Scientist: The site mixes exposed hydrophobic side chains on beta strands with a rim of arginines and lysines and the end of a helix. How does a nanobody cover the greasy part while accommodating so much charge? The target is a DUF4258 domain-containing protein from a Candidatus Bathyarchaeota archaeon.

The target sequence is: MKERGIGIEDLRRVFENPIFRFYDVSSRAEVTIGESILYDLKIFLVVIFRRKDDCLHIITIYPIRNVREEVERKVKSGRWIQI

The starting nanobody is: QVQLQESGGGSVQAGGSLKLSCAASGRTSRIYFLGWFRQAPGQDREFVATIDRDGDTDYADSVKGRFTISRDNAKNTGYLQMNSLKPEDTAVYYCAANTKDEYDDYSALAYWGQGTQVTVSS

Computed backbone of the complex, before any changes:
């Protein structure tokens, strides 16, 4: 039985159809959030990245279930500035 | 209760320079972060340069070495010196500031200026 993780197609979907975009003050990077599917479940991926040499350099990727709660926490703490 | 006003935008030829200013007024003592962002027509707003309370800076790769962010705390004003301008730097430039109450880690608010146009002709 093959297990599917986060792949290039998941990243492409997130960058093509973002639902939120931020600047992350603490990591000094951009944040994009979008929908994806992991293990046949609809989830949201948070992608933290920098732009360099016409490429995107991914710093970290993590899944979340409750996008509203995560966004609220990060914005109220001053970590994320919505762009 | 912070107000930001950008100035210094305009039109220049490629290779030229401009200096943008962001004057802050109101409860400016709570500002812990100040940054410049830009948006070109048909594009998403992107970060350009940021400076924190300690004076530590960050720059987008596309402007590093050409742009310099600074601030004058006595005047509550931030600056963006833009040298060696290129047509792709054409955008509306926005100043942003984050405030936070000293005793409430979950009180952060972001404030934005109205933007200033920078146009670079080839």
């Amino acid at each position: 039985m093959k297990e599917r993780g986060i792949g290039i197609e998941d990243l492409r979907r997130v960058f093509e159809n973002p639902i939120f975009r931020f600047y992350d003050v603490s990591s000094r990077a951009e944040v994009t959030i979008g929908e994806s599917i992991l293990y046949d479940l609809k989830i949201f991926l948070v992608v933290i990245f920098r732009r360099k040499d016409d490429c995107l350099h991914i710093i970290t990727i993590y899944p979340i279930r409750n996008v509203r709660e995560e966004v609220e926490r990060k914005v109220k703490s001053g970590r994320w500035i919505q762009i | 209760q912070v107000q930001l006003q950008e100035s210094g935008g305009g039109s220049v030829q490629a290779g030229g320079s401009l200096k943008l200013s962001c004057a802050a007024s109101g409860r400016t003592s709570r500002i812990y972060f100040l940054g410049w962002f830009r948006q070109a027509p048909g594009q998403d707003r992107e970060f350009v340069a940021t400076i924190d309370r300690d004076g530590d800076t960050d720059y987008a790769d596309s402007v590093k070495g050409r742009f310099t962010i600074s601030r004058d705390n006595a005047k509550n004003t931030g600056y963006l010196q833009m040298n060696s301008l290129k047509p792709e730097d054409t955008a509306v430039y926005y100043c942003a500031a984050n405030t936070k109450d000293e005793y409430d880690d979950y009180s952060a608010l972001a404030y934005w200026g109205q933007g200033t146009q920078v146009t670079v002709s080839s």

Colleague: All the structures and outcomes here are computed predictions, and none is a measurement. Numbering runs sequentially along each chain, with no antibody scheme. The binder starts with F33, F37, F47 and W112 against the hydrophobic patch of target Y23, V25, I81 and I83. Its acidic D44, D52 and D58 pair with target R21, R28 and R50 respectively, while CDR3 follows target K76, S77 and G78.

Scientist: What does S107N do in CDR3?

Colleague: It is a poorer predicted binder than the start. Binder S107 makes a backbone-to-backbone hydrogen bond with target K76, whereas asparagine only grazes that residue. Binder K100 also loses its hydrogen bond to the target S77 backbone, and Y106 leaves target K76 and S77, suggesting that the loop shifts.

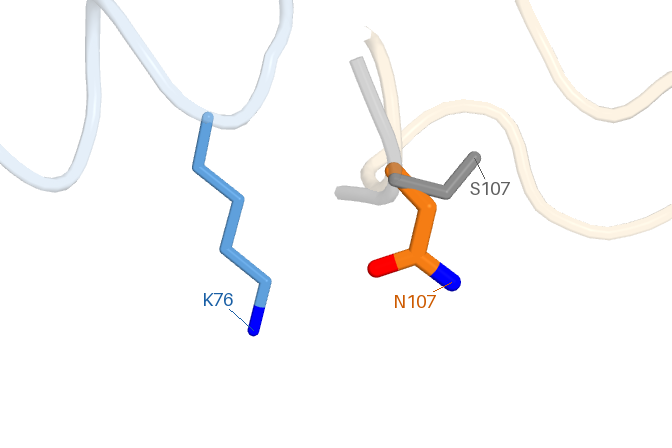
S107N beside target K76, with the old side chain in gray, the new one in orange and target residues in blue. Only one of the repeated predictions is pictured each time, with dashes for its possible hydrogen bonds; a bond that most other predictions lack is treated as absent in the text.

Scientist: And N98S, also in CDR3?

Colleague: That falls far behind in the prediction. Binder N98 hydrogen-bonds to the target G78 backbone and rests against I81. Serine is shorter and might not reach either, but the variant has no reliable pose, so the cause is uncertain.

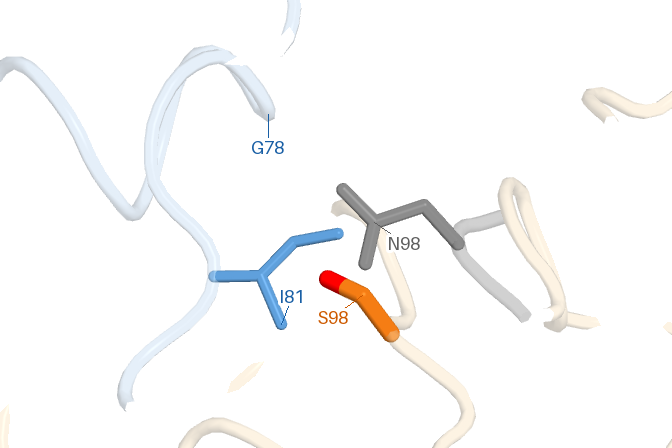
N98S with target G78 and I81.

Scientist: What about Y32H/F33W in CDR1?

Colleague: The pair is expected to hurt badly. Binder Y32 hydrogen-bonds to the target G78 backbone, and F33 nestles among target Y23, V25 and I81. The new rings differ in size and polarity, but without a trustworthy pose neither edit can be singled out.

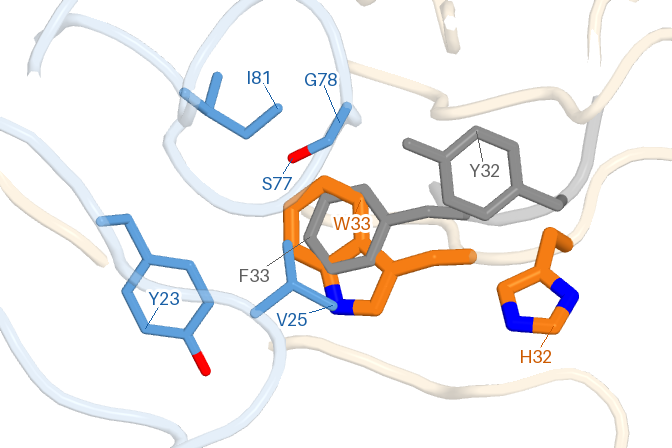
Y32H/F33W with target Y23, V25, S77, G78 and I81.

Scientist: How does N98A/Y106G fare in CDR3?

Colleague: The modelled interface improves, and this becomes the best design so far. Alanine gives up the hydrogen bond to target G78 and only brushes I81. Glycine removes the ring that lay against target K76 and S77, and binder S107 loses its backbone bond to K76. These losses don't explain the gain, and the credit belongs to the pair. The asparagine's hydrogen bond is evidently dispensable here, so its loss is an incomplete explanation for N98S.

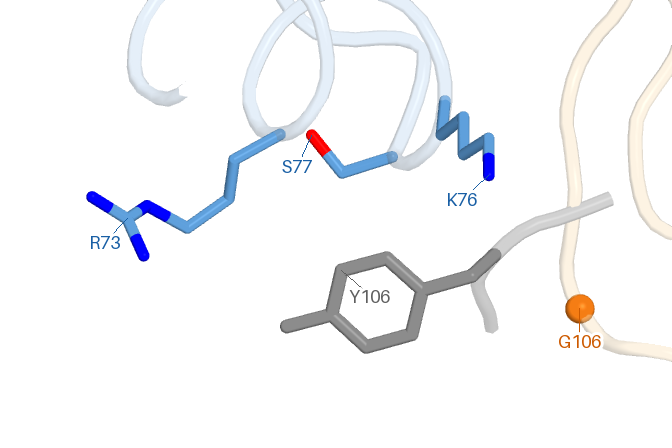
Y106G with target R73, K76 and S77.

Scientist: With those edits carried forward, what does Y32Q do?

Colleague: It is far inferior by the score. Binder Y32 both hydrogen-bonds to target G78 and lies against it, while the glutamine variant has no dependable placement. Glutamine can donate a hydrogen bond too, so the reach or flat surface of tyrosine may be what matters.

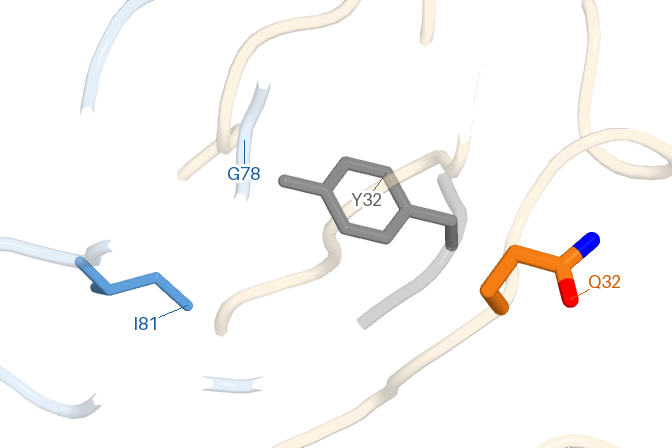
Y32Q with target G78 and I81.

Scientist: And Y32H/F33H?

Colleague: It comes out far behind the best design so far. Smaller, more polar rings replace the tyrosine at target G78 and the phenylalanine at target Y23, V25 and I81. Histidine plausibly suits that greasy patch poorly, but the pose is unresolved and either edit could be responsible.

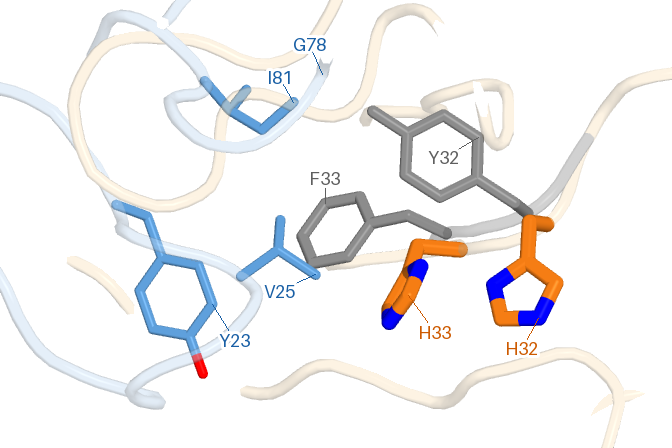
Y32H/F33H laid onto the earlier design's pose, with target Y23, V25, G78 and I81.

Scientist: What happens with F33L/A98L?

Colleague: The modelled interface deteriorates. Binder L33 keeps target V25 but loses Y23 and I81, while L98 fills in against target G78 and I81. Elsewhere, binder W112 moves from target I83 to I81, and D61 picks up target R51. Binder Y32 no longer lies snugly on target G78, and K100 loses its bond to target S77. The new contacts apparently fail to repay the losses.

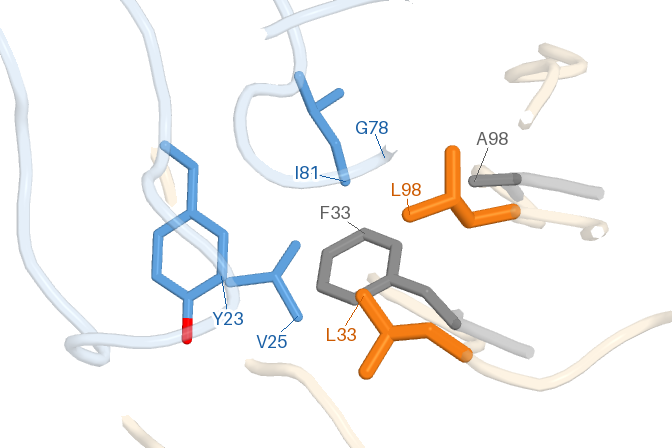
F33L/A98L with target Y23, V25, G78 and I81.

Scientist: What about F33Y alone?

Colleague: It is a much poorer predicted binder, with no convincing pose. The only addition is a hydroxyl on the ring that sits among target Y23, V25 and I81. That group may lack room, or be buried without a hydrogen-bonding partner.

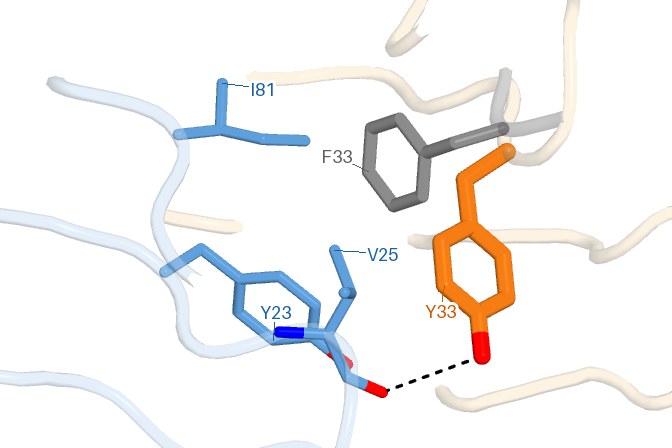
F33Y with target Y23, V25 and I81.

Scientist: And F33I?

Colleague: That is expected to hurt a great deal. Isoleucine retains target V25 but reaches neither Y23 nor I81. Hydrophobicity alone seems insufficient, since a branched side chain cannot span the patch as the flat ring does.

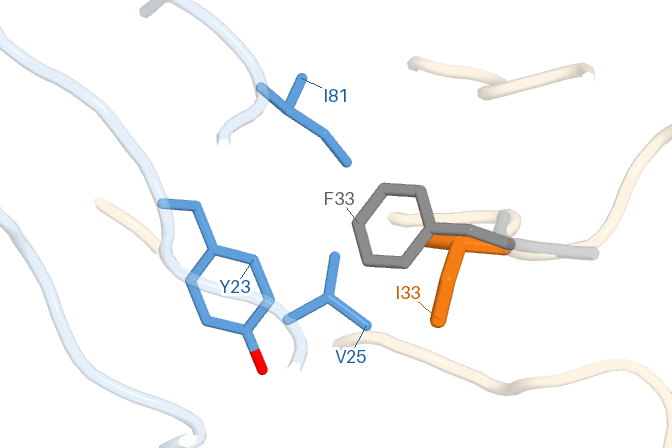
F33I with target Y23, V25 and I81.

Scientist: Back in CDR3, how does D105P/S107L do?

Colleague: By the score, it is far inferior. Binder position 105 has no persistent target contact before or after, and L107 sits more firmly against target K76 than serine does. Those contacts don't account for the drop. Proline may distort the loop, but its effect cannot be separated from that of leucine.

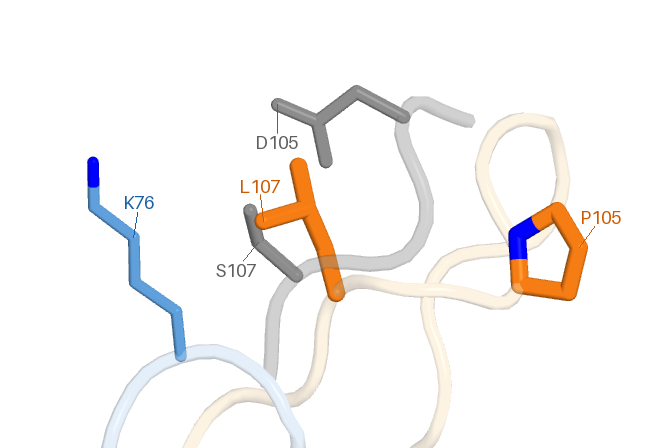
D105P/S107L with target K76.

Scientist: What does T50W do in CDR2?

Colleague: The modelled interface deteriorates sharply. Binder T50 touches target Y23 and hydrogen-bonds to it. Tryptophan is much bulkier and could crowd that tyrosine, although no credible pose is available to show it.

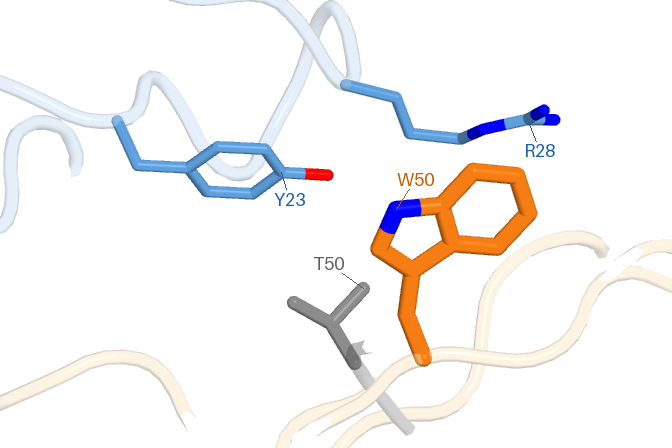
T50W with target Y23 and R28.

Scientist: And T50L?

Colleague: It also lands far behind in the prediction, again without a settled pose. Leucine is larger than threonine and has no hydroxyl to offer target Y23. Together, the two variants suggest that this position needs something small, perhaps also polar.

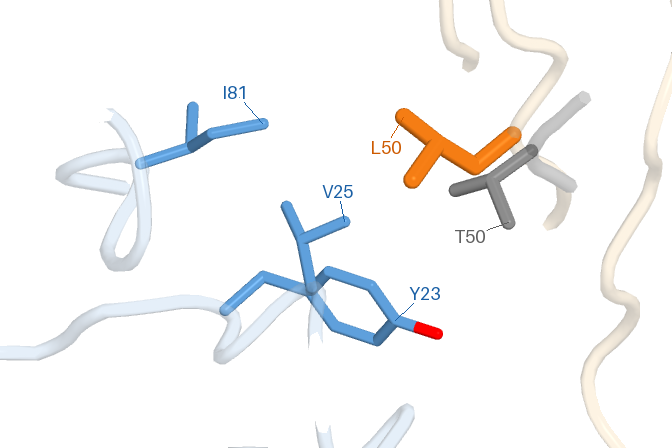
T50L with target Y23, V25 and I81.

Scientist: What about D52Q, in the same loop?

Colleague: It is a better predicted binder and becomes the best design so far. Binder D52 forms a salt bridge with target R28. Glutamine gives that up, instead hydrogen-bonding to the target V25 backbone and resting against that valine. An exposed salt bridge competes with water, so a longer, neutral side chain at the edge of the hydrophobic patch may be worth more.

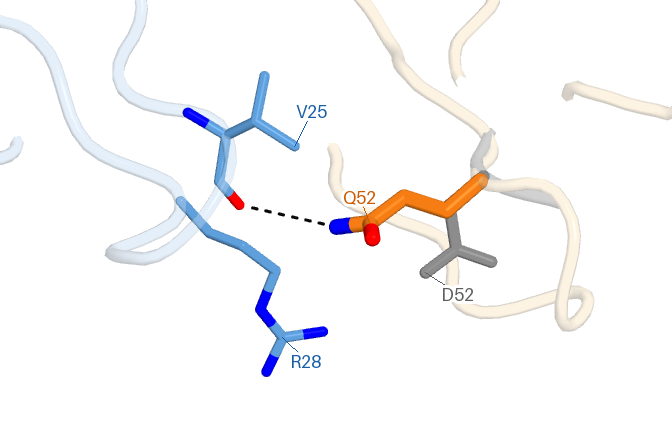
D52Q with target V25 and R28.

Scientist: Building on that, how does R30G/S107R fare?

Colleague: The prediction is essentially unchanged, so neither edit is kept. Binder position 30, in CDR1, has no lasting target contact either way. R107 keeps serine's contact with target K76 and adds a salt bridge to target E72, but it also brings positive charge close to K76. Attraction and repulsion may cancel.

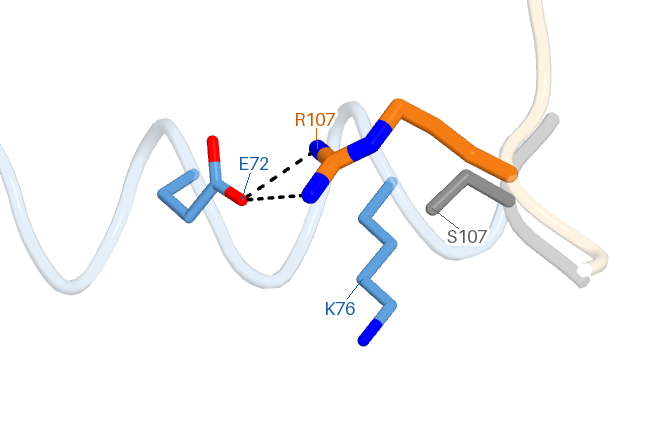
S107R with target E72 and K76.

Scientist: What does D58F do in CDR2?

Colleague: It comes out ahead in the prediction and is now the best design so far. Binder D58 hydrogen-bonds to target Y23, touches R28 and forms a salt bridge with R50. Phenylalanine lies against both arginines, whose flat charged groups and aliphatic stems can suit an aromatic ring. Binder E46 gains contact with target R51, F47 a backbone hydrogen bond to target E30, and A98 a firmer hold on target I81. Meanwhile, binder T50 lets go of target Y23, and Q52 eases away from target V25. The gain may therefore reflect a wider resettling, and the T50 hydrogen bond looks optional.

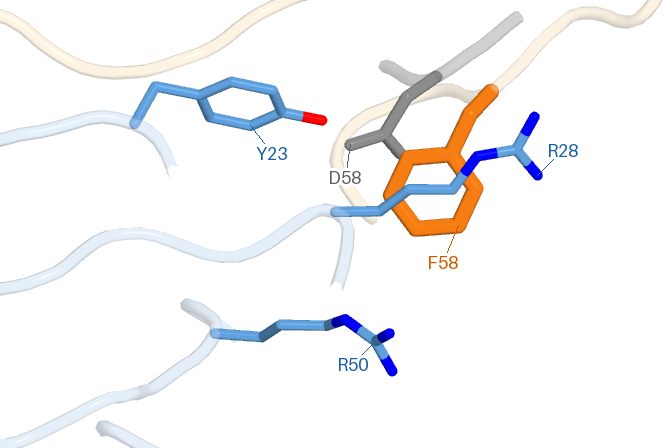
D58F with target Y23, R28 and R50.

Scientist: With F58 in place, what about A108R in CDR3?

Colleague: That edit is expected to hurt. Binder A108 makes a backbone-to-backbone hydrogen bond with target K76. Arginine loses it and leans on target S77 and G78, while binder K100 loses its bond to S77. A long, positive side chain may push the loop out of register with the helix end.

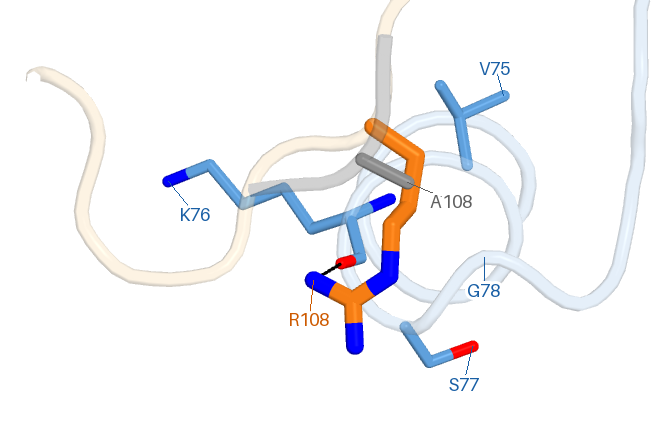
A108R with target V75, K76, S77 and G78.

Scientist: And S107T?

Colleague: It is about level by the score, so serine stays. Threonine's extra methyl turns a glancing contact with target K76 into a fuller one, which apparently adds little.

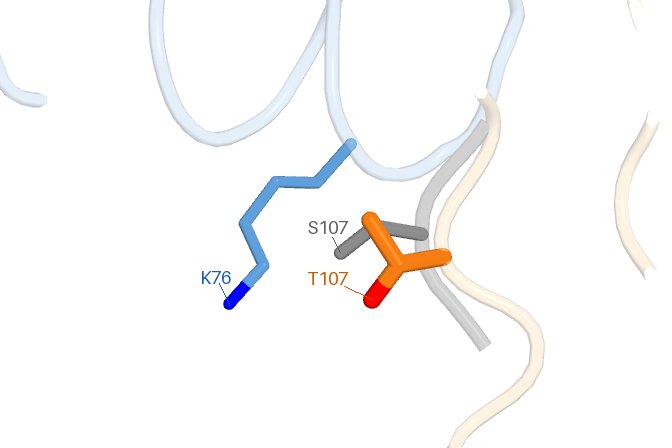
S107T with target K76.

Scientist: What does F33V do?

Colleague: It gives a far poorer predicted binder. Valine loses target Y23 and only skims V25 and I81. Binder T50 regains its contact and hydrogen bond with target Y23, but E46 loses its contact and salt bridge with target R51, and F47 its bond to target E30. Valine is probably too small to bridge the patch.

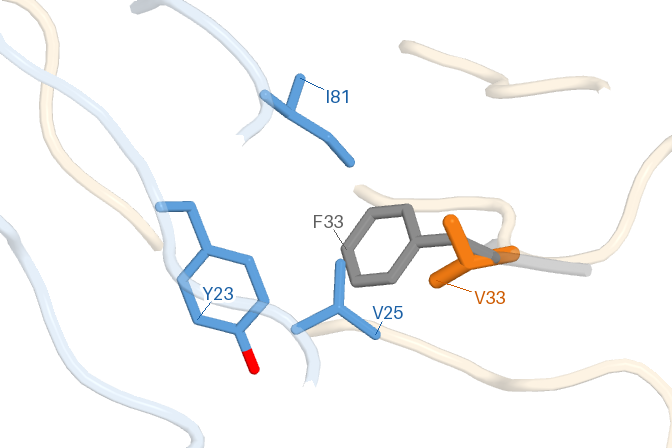
F33V with target Y23, V25 and I81.

Scientist: Which design is best overall?

Colleague: The one carrying D52Q/D58F/N98A/Y106G. It is far superior to the start by the score, and its interface is predicted with confidence.

Its sequence is: QVQLQESGGGSVQAGGSLKLSCAASGRTSRIYFLGWFRQAPGQDREFVATIQRDGDTFYADSVKGRFTISRDNAKNTGYLQMNSLKPEDTAVYYCAAATKDEYDDGSALAYWGQGTQVTVSS

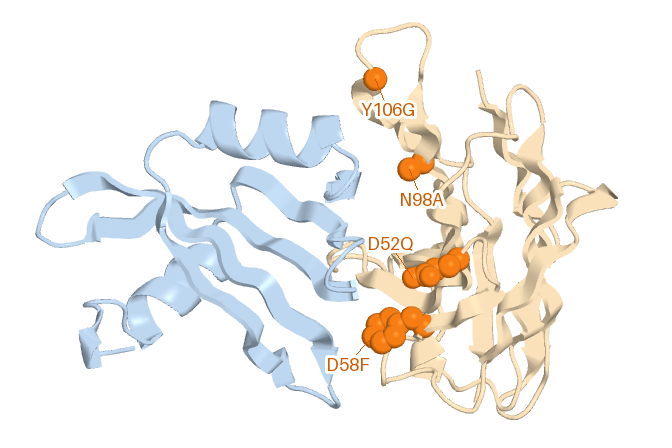
The whole final complex, with the target in pale blue, the binder in pale orange and the side chains that differ from the start as orange spheres.

Scientist: So what does this target want from a binder?

Colleague: The predictions favor an aromatic centre. Binder F33 spans target Y23, V25 and I81, and Y32 engages the target G78 backbone. Every variant replacing either one falls behind. Framework F37, F47 and W112 extend the cover over target Y23 and I83, though no edit tests them.

At the basic rim, the predictions favor neutral glutamine at binder position 52 and phenylalanine at 58 over the original aspartates. Acidic partners still feature, with binder D44, E46, D56 and D105 pairing with target R21, R51, R28 and K76 respectively.

In CDR3, they favor the small A98 and G106 together, with K100 and A108 hydrogen-bonding to the target backbone at S77 and K76. Extra side-chain contact from binder position 107 brings no predicted gain. The things to avoid are bulk at binder position 50, arginine at 108, serine at 98, asparagine at 107, the D105P/S107L pair and changes to the two CDR1 rings.